The starting design is a 93-residue minibinder that lays its second and third helices against the polyhydroxyalkanoic acid system protein of an unclassified Massilia.

Target: MADIQIVQEHKLSPERARAAAQQVADKVAAEFGMECRWDGEDVLRFERSGVEGALTLGEQRAALRIKLGFLMSAFGPAIEAKVADKMKRVFAAA

Starting binder: NPITPNMTREEKVEALREQVAARKKLEKYLFAKKKFYEKLLKKDPGSKALDKILDDIDDEIIKIRFEVVELMFQVLNSDPKAVLKIHADFKKN

On the binder's helix 2, I62, R65, F66, V69 and F73 cover a largely nonpolar surface that includes target F32, L71, M72 and F75. Binder D55, D59 and E70 pair with basic target residues on either side. From helix 3, L84, H87 and F90 meet target F70, L71 and F75, respectively. All structures and binding effects described here are predicted rather than measured. Each mutant is compared with its parent, the best design up to that point.

Binder M72, on helix 2, only grazes target L71. What would you expect from M72->Q? Expect much weaker binding. The mutant cannot be placed on the target with confidence, so no contacts explain the loss. Methionine may support the binder's own packing in a way that polar glutamine cannot. M72 stays.

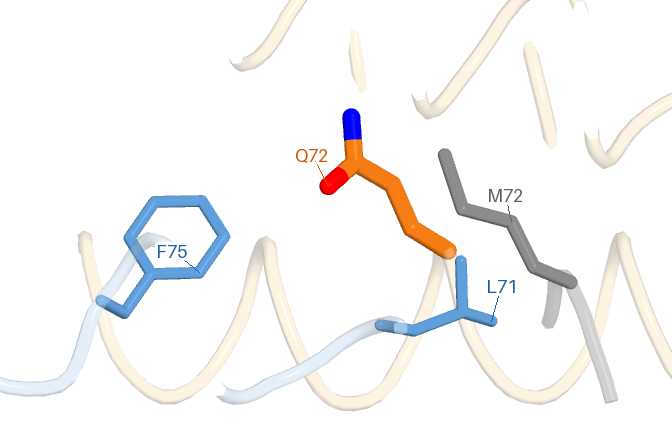
Binder M72->Q is shown with the old side chain in gray, the new one in orange, and target L71 and F75 in blue. The close-ups each come from a single predicted structure, whose polar contacts are dashed; the discussion ignores those that don't recur across predictions.

Binder V69, on helix 2, rests against target L71 and M72. How would you characterise the effect of V69->F? It is predicted to be strongly unfavourable, and the mutation is dropped. No reliable bound arrangement emerges. A plausible reading is that valine occupies a space too tight for an aromatic ring.

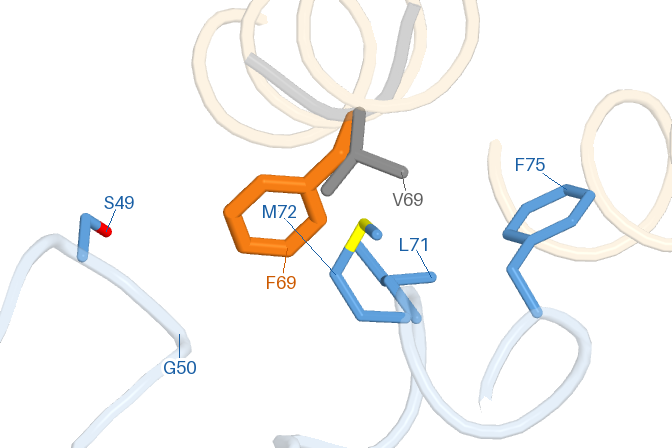
Binder V69->F appears with target S49, G50, L71, M72 and F75.

On helix 3, binder H87 touches target L71 and hydrogen-bonds to its backbone. What happens to affinity with H87->F? Predicted affinity holds steady, and H87 remains. Phenylalanine gives up the hydrogen bond but contacts target L71, A74 and F75, while binder F73 loses target G50. Wider nonpolar contact may offset the lost bond.

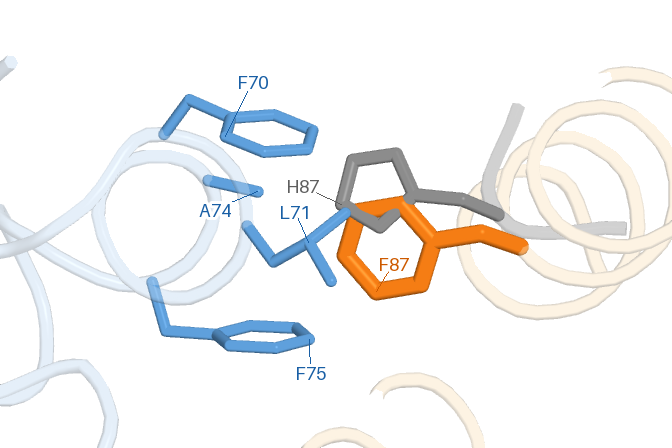
Binder H87->F is drawn with target F70, L71, A74 and F75.

Binder F73, on helix 2, lies against target S49, G50 and L71. Would you expect F73->M to loosen the binder's hold? No, the modelled hold tightens, and this mutant becomes the parent. Methionine keeps only the contact with target S49, so added contacts do not explain the gain. A flexible chain may fit beside this target loop more easily than a rigid ring.

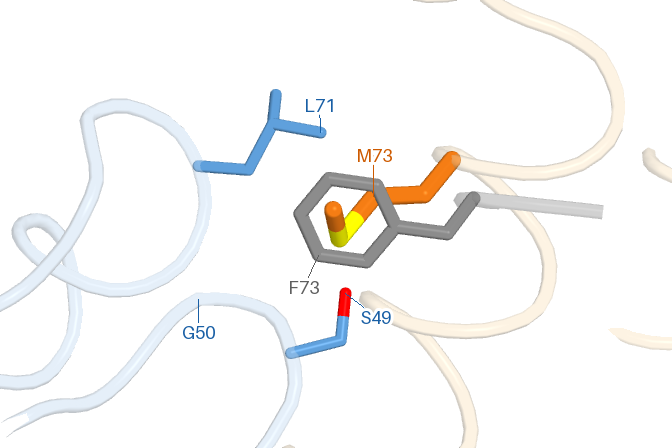
Binder F73->M is shown with target S49, G50 and L71.

In this parent, binder D59 on helix 2 forms salt bridges with target K27 and K82, touches target F32 and sits near the like charge of target E31. Does D59->Y enhance affinity? No, computed affinity is comparable, so D59 stays. Tyrosine lies against target K27, F32 and K82. Binder D58 picks up a salt bridge to target K82, while binder D55 loses its backbone hydrogen bond with that lysine. The gains and losses seem to cancel.

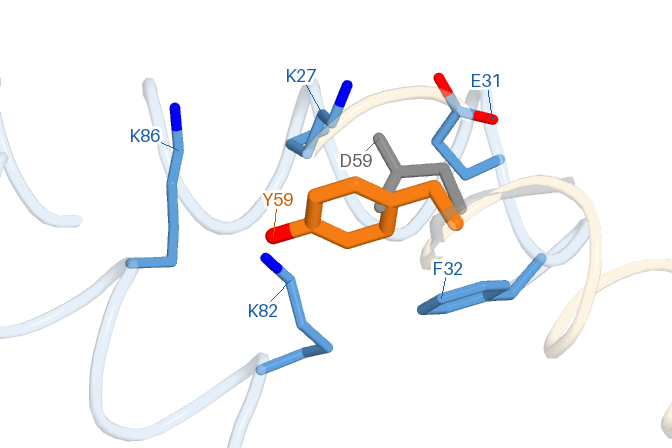
Binder D59->Y appears with target K27, E31, F32, K82 and K86.

Binder R65, on helix 2, leans on target F75. What would you expect from R65->Y? Expect stronger binding; the mutation joins F73->M in the parent. Tyrosine still meets target F75, and binder V69 now reaches it too. An aromatic ring probably suits this nonpolar patch better than a charged arginine does.

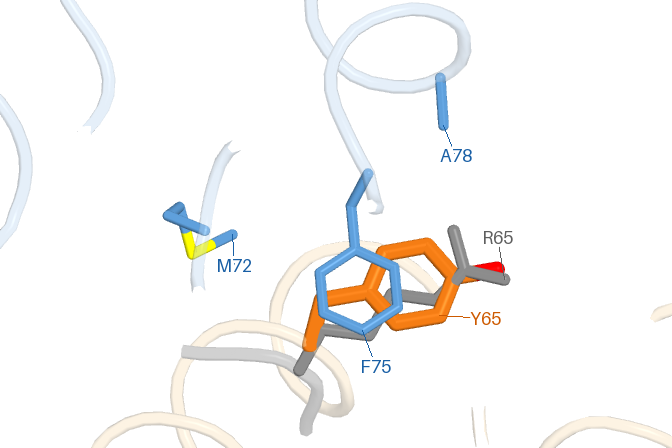
Binder R65->Y is drawn with target M72, F75 and A78.

Binder F66, on helix 2, nestles among target F32, M34, R48, V51 and M72. How would you characterise F66->L? The predicted effect is neutral, and F66 is kept. Leucine retains target F32, R48 and M72 but no longer reaches the other two, suggesting that a smaller nonpolar side chain can do most of the job.

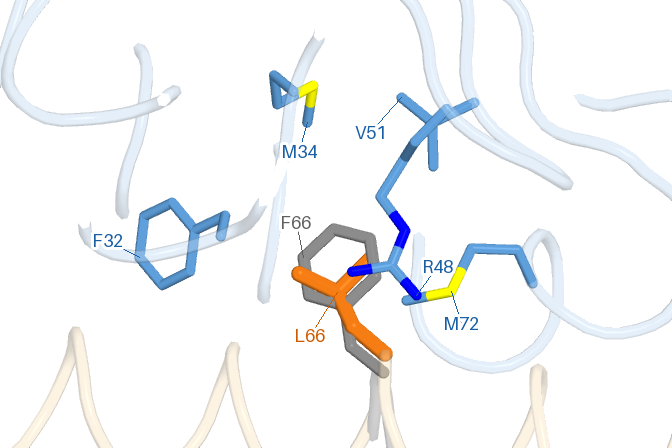
Binder F66->L is shown with target F32, M34, R48, V51 and M72.

Binder D51, on helix 2, just brushes target R89. What happens to affinity when D51->N is introduced? Computed affinity stays about level, and the parent stands. Asparagine makes no lasting target contact, although binder K63 gains a salt bridge with target E31. The charge at this edge position appears to contribute little.

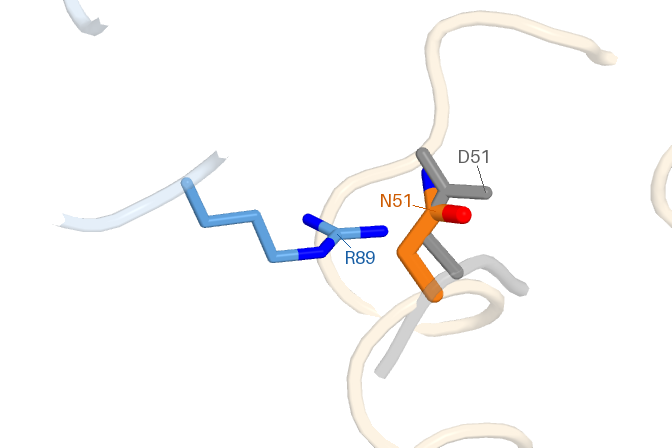
Binder D51->N appears with target R89.

On helix 3, binder F90 sits against target F75. Would F90->R loosen the hold? Yes, it is predicted to loosen, so F90 stays. Arginine still touches target F75, and binder M72 gains contact with target L71, but binder K91 loses target A74. As at position 65, an aromatic ring seems a better partner than arginine for target F75.

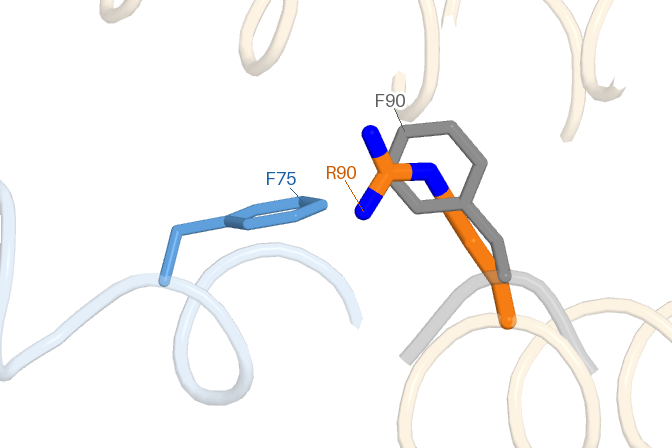
Binder F90->R is drawn with target F75.

Binder L84, also on helix 3, contacts target F70. Does the L84->V mutant have higher affinity than the parent? No, the two are comparable in the prediction, and L84 remains. The shorter valine has no consistent target contact, while binder M72 settles against target L71. The contact made by position 84 looks dispensable.

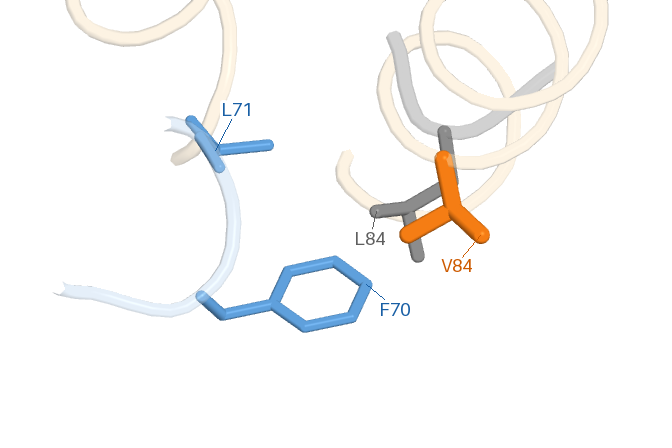
Binder L84->V is shown with target F70 and L71.

Binder I62, on helix 2, fits among target F32, I79 and K82. What would you expect from I62->F? Weaker binding is expected, and the mutation is discarded. Phenylalanine keeps those partners and adds target A78. Target K82 trades its salt bridge with binder D59 for one with binder D58 and loses the backbone hydrogen bond with binder D55, which also moves clear of target D85. The ring's bulk may disturb these polar pairings more than its extra contact repays.

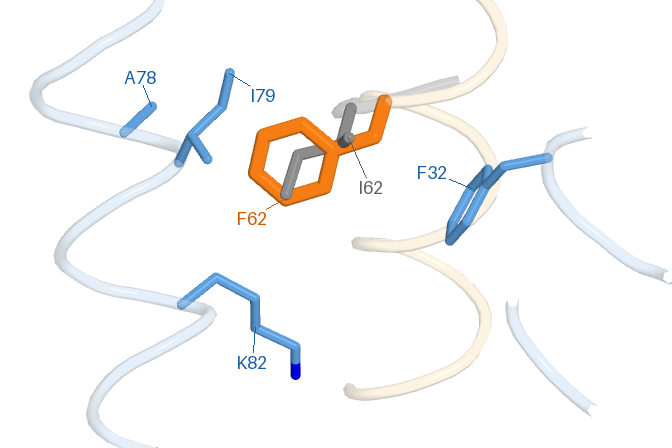
Binder I62->F appears with target F32, A78, I79 and K82.

Return to binder F66, surrounded by target F32, M34, R48, V51 and M72. How would you characterise F66->I? It is unfavourable: modelled binding suffers, and F66 stays. Isoleucine touches target F32, R48 and M72, just as the tolerated leucine does, so the list of partners cannot explain the difference. Branching next to the backbone may fit this site, or the helix, less well.

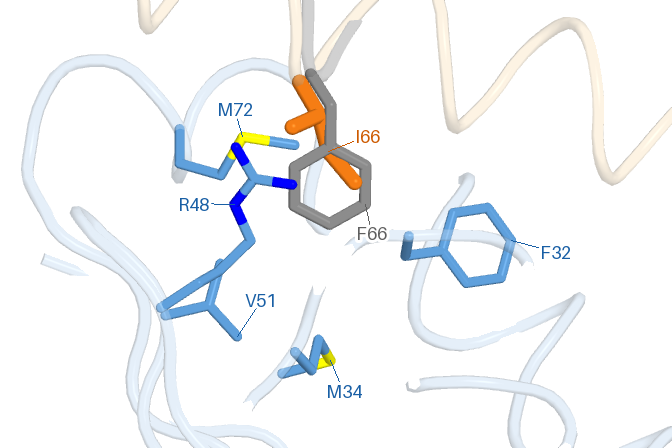
Binder F66->I is drawn with target F32, M34, R48, V51 and M72.

Take binder I62 again, with its contacts to target F32, I79 and K82. What happens to affinity with I62->Y? Predicted affinity falls sharply, and I62 is kept. Tyrosine touches target F32, A78 and K82 and hydrogen-bonds to the target A78 backbone, but loses target I79. New salt bridges link binder D55, D58 and K63 to target K27, K82 and E31, respectively. They apparently cannot make up for forcing a large ring with a polar tip into a snug, mostly nonpolar site.

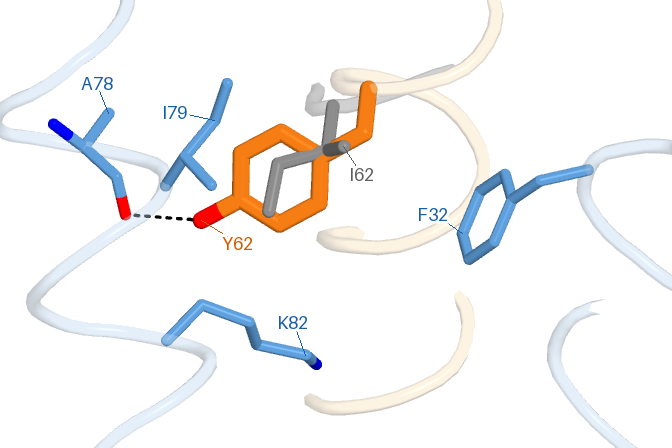
Binder I62->Y is shown with target F32, A78, I79 and K82.

Binder Y65, on helix 2, rests on target F75. Would you expect Y65->W to loosen the hold? No, the computed hold is about the same, and Y65 remains. Tryptophan spreads over target F75, A78 and I79. Binder D55, D58 and D59 gain salt bridges to target K27, K82 and K86, respectively, while target K82 loses its hydrogen bond with binder D55 and its bridge with binder D59. There seems to be room for a larger ring, with no net benefit.

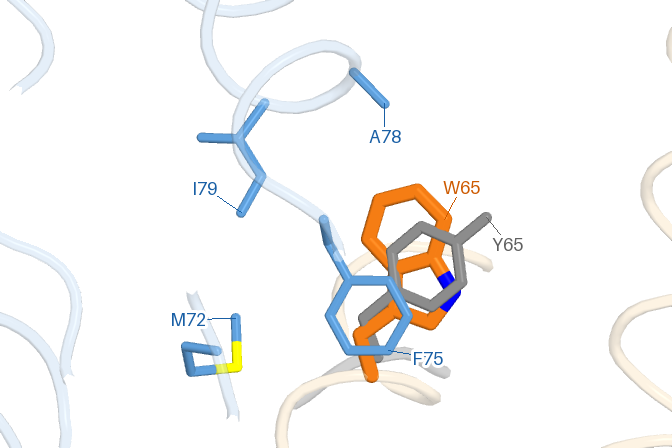
Binder Y65->W appears with target M72, F75, A78 and I79.

Binder E70, on helix 2, forms a salt bridge with target R48. Does E70->T enhance affinity over the parent? No, predicted affinity is comparable, so E70 stays. Threonine hydrogen-bonds to the same arginine, which suggests that a neutral polar partner can stand in for the charge.

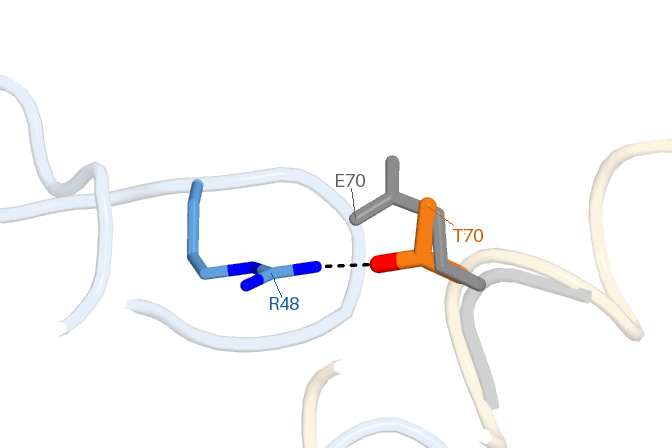
Binder E70->T is drawn with target R48.

In the current parent, binder D59 on helix 2 bridges to target K82 and lies near target E31. What would you expect from D59->P? Expect far weaker binding; the mutation is not kept. Proline scarcely reaches target E31 and F32. Binder D55 loses both its hydrogen bond and its salt bridge with target K82, and binder K34 now lies near that like charge. Since tyrosine is tolerated here in an earlier parent, helix distortion by proline is a likelier cause than the missing acid.

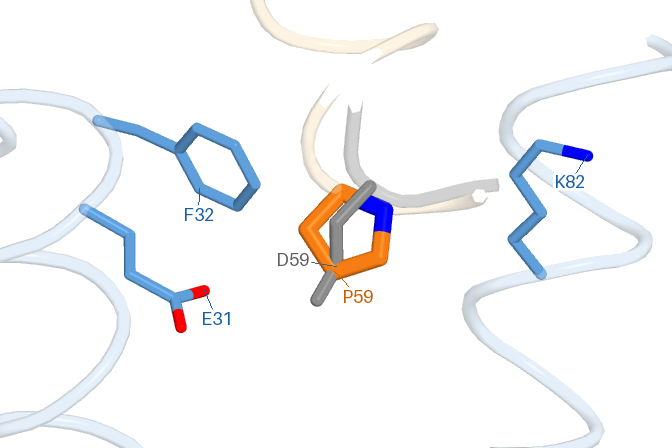
Binder D59->P is shown with target E31, F32 and K82.

Binder L84 meets target F70 from helix 3. How would you characterise L84->F? It is neutral: modelled binding is essentially unaltered, and the parent stands. Phenylalanine touches both target F70 and L71. With smaller and larger replacements faring alike, this position seems fairly indifferent to size.

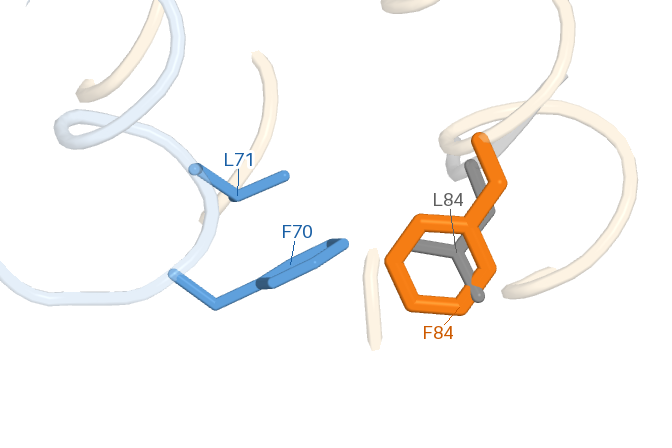
Binder L84->F appears with target F70 and L71.

Binder I62 sits between target F32, I79 and K82. What happens to affinity with I62->L? It holds steady in the prediction, and I62 stays. Leucine keeps those partners and adds target A78, as phenylalanine does, but leaves the neighbouring polar pairs intact. The site appears to prefer a medium-sized aliphatic side chain to a ring.

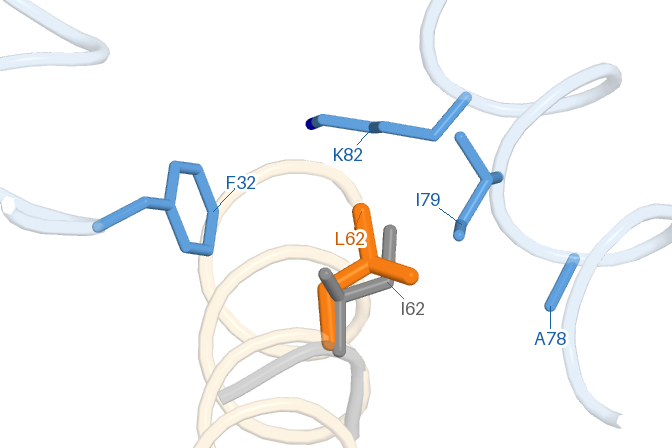
Binder I62->L is drawn with target F32, A78, I79 and K82.

Binder D51, on helix 2, makes only glancing contact with target R89. Does reversing its charge with D51->K enhance affinity? No, computed affinity is comparable, and D51 remains. Lysine finds no stable target partner, while binder D55 gains a salt bridge with target R89. Acidic, neutral and basic residues all serve here, probably because the position is peripheral.

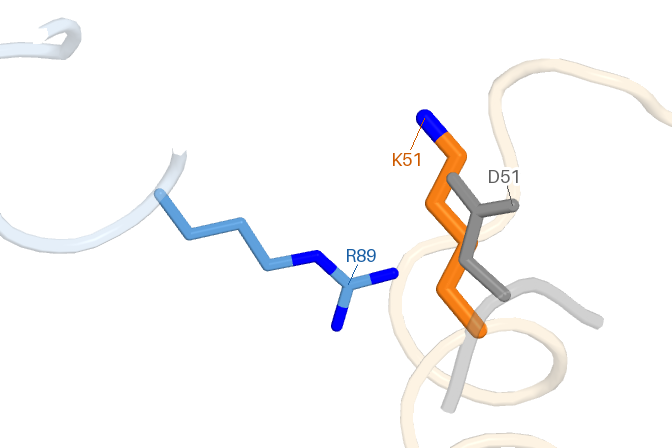
Binder D51->K is shown with target R89.

The best design overall carries F73->M and R65->Y. It is predicted to bind far better than the starting design, and its interface is modelled with confidence.

Final binder: NPITPNMTREEKVEALREQVAARKKLEKYLFAKKKFYEKLLKKDPGSKALDKILDDIDDEIIKIYFEVVELMMQVLNSDPKAVLKIHADFKKN

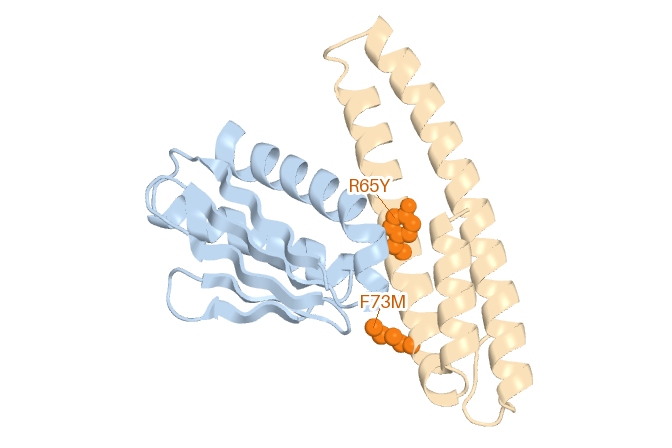
The final complex is shown with the target in pale blue, the binder in pale orange, and the side chains changed by F73->M and R65->Y as orange spheres.

For this target, the predictions favour a closely fitted nonpolar centre at binder positions 62, 66 and 69. That means isoleucine or leucine at 62, against target F32 and I79; phenylalanine or leucine at 66, against target F32, R48 and M72; and a compact valine at 69, against target L71 and M72. They favour aromatic rings around target F75, with tyrosine or tryptophan at binder position 65 and phenylalanine at 90, and methionine over phenylalanine at 73, beside target S49.

The rim is more forgiving. Binder D55 and D59 pair with target K82, though 59 also accepts tyrosine, and either glutamate or threonine at 70 serves target R48. Binder positions 51, 84 and 87 tolerate the replacements tried. The predictions argue against aromatic bulk at binder positions 62 and 69, isoleucine at 66, arginine facing target F75, proline at 59 within helix 2, and glutamine in place of binder M72, however little that methionine touches the target.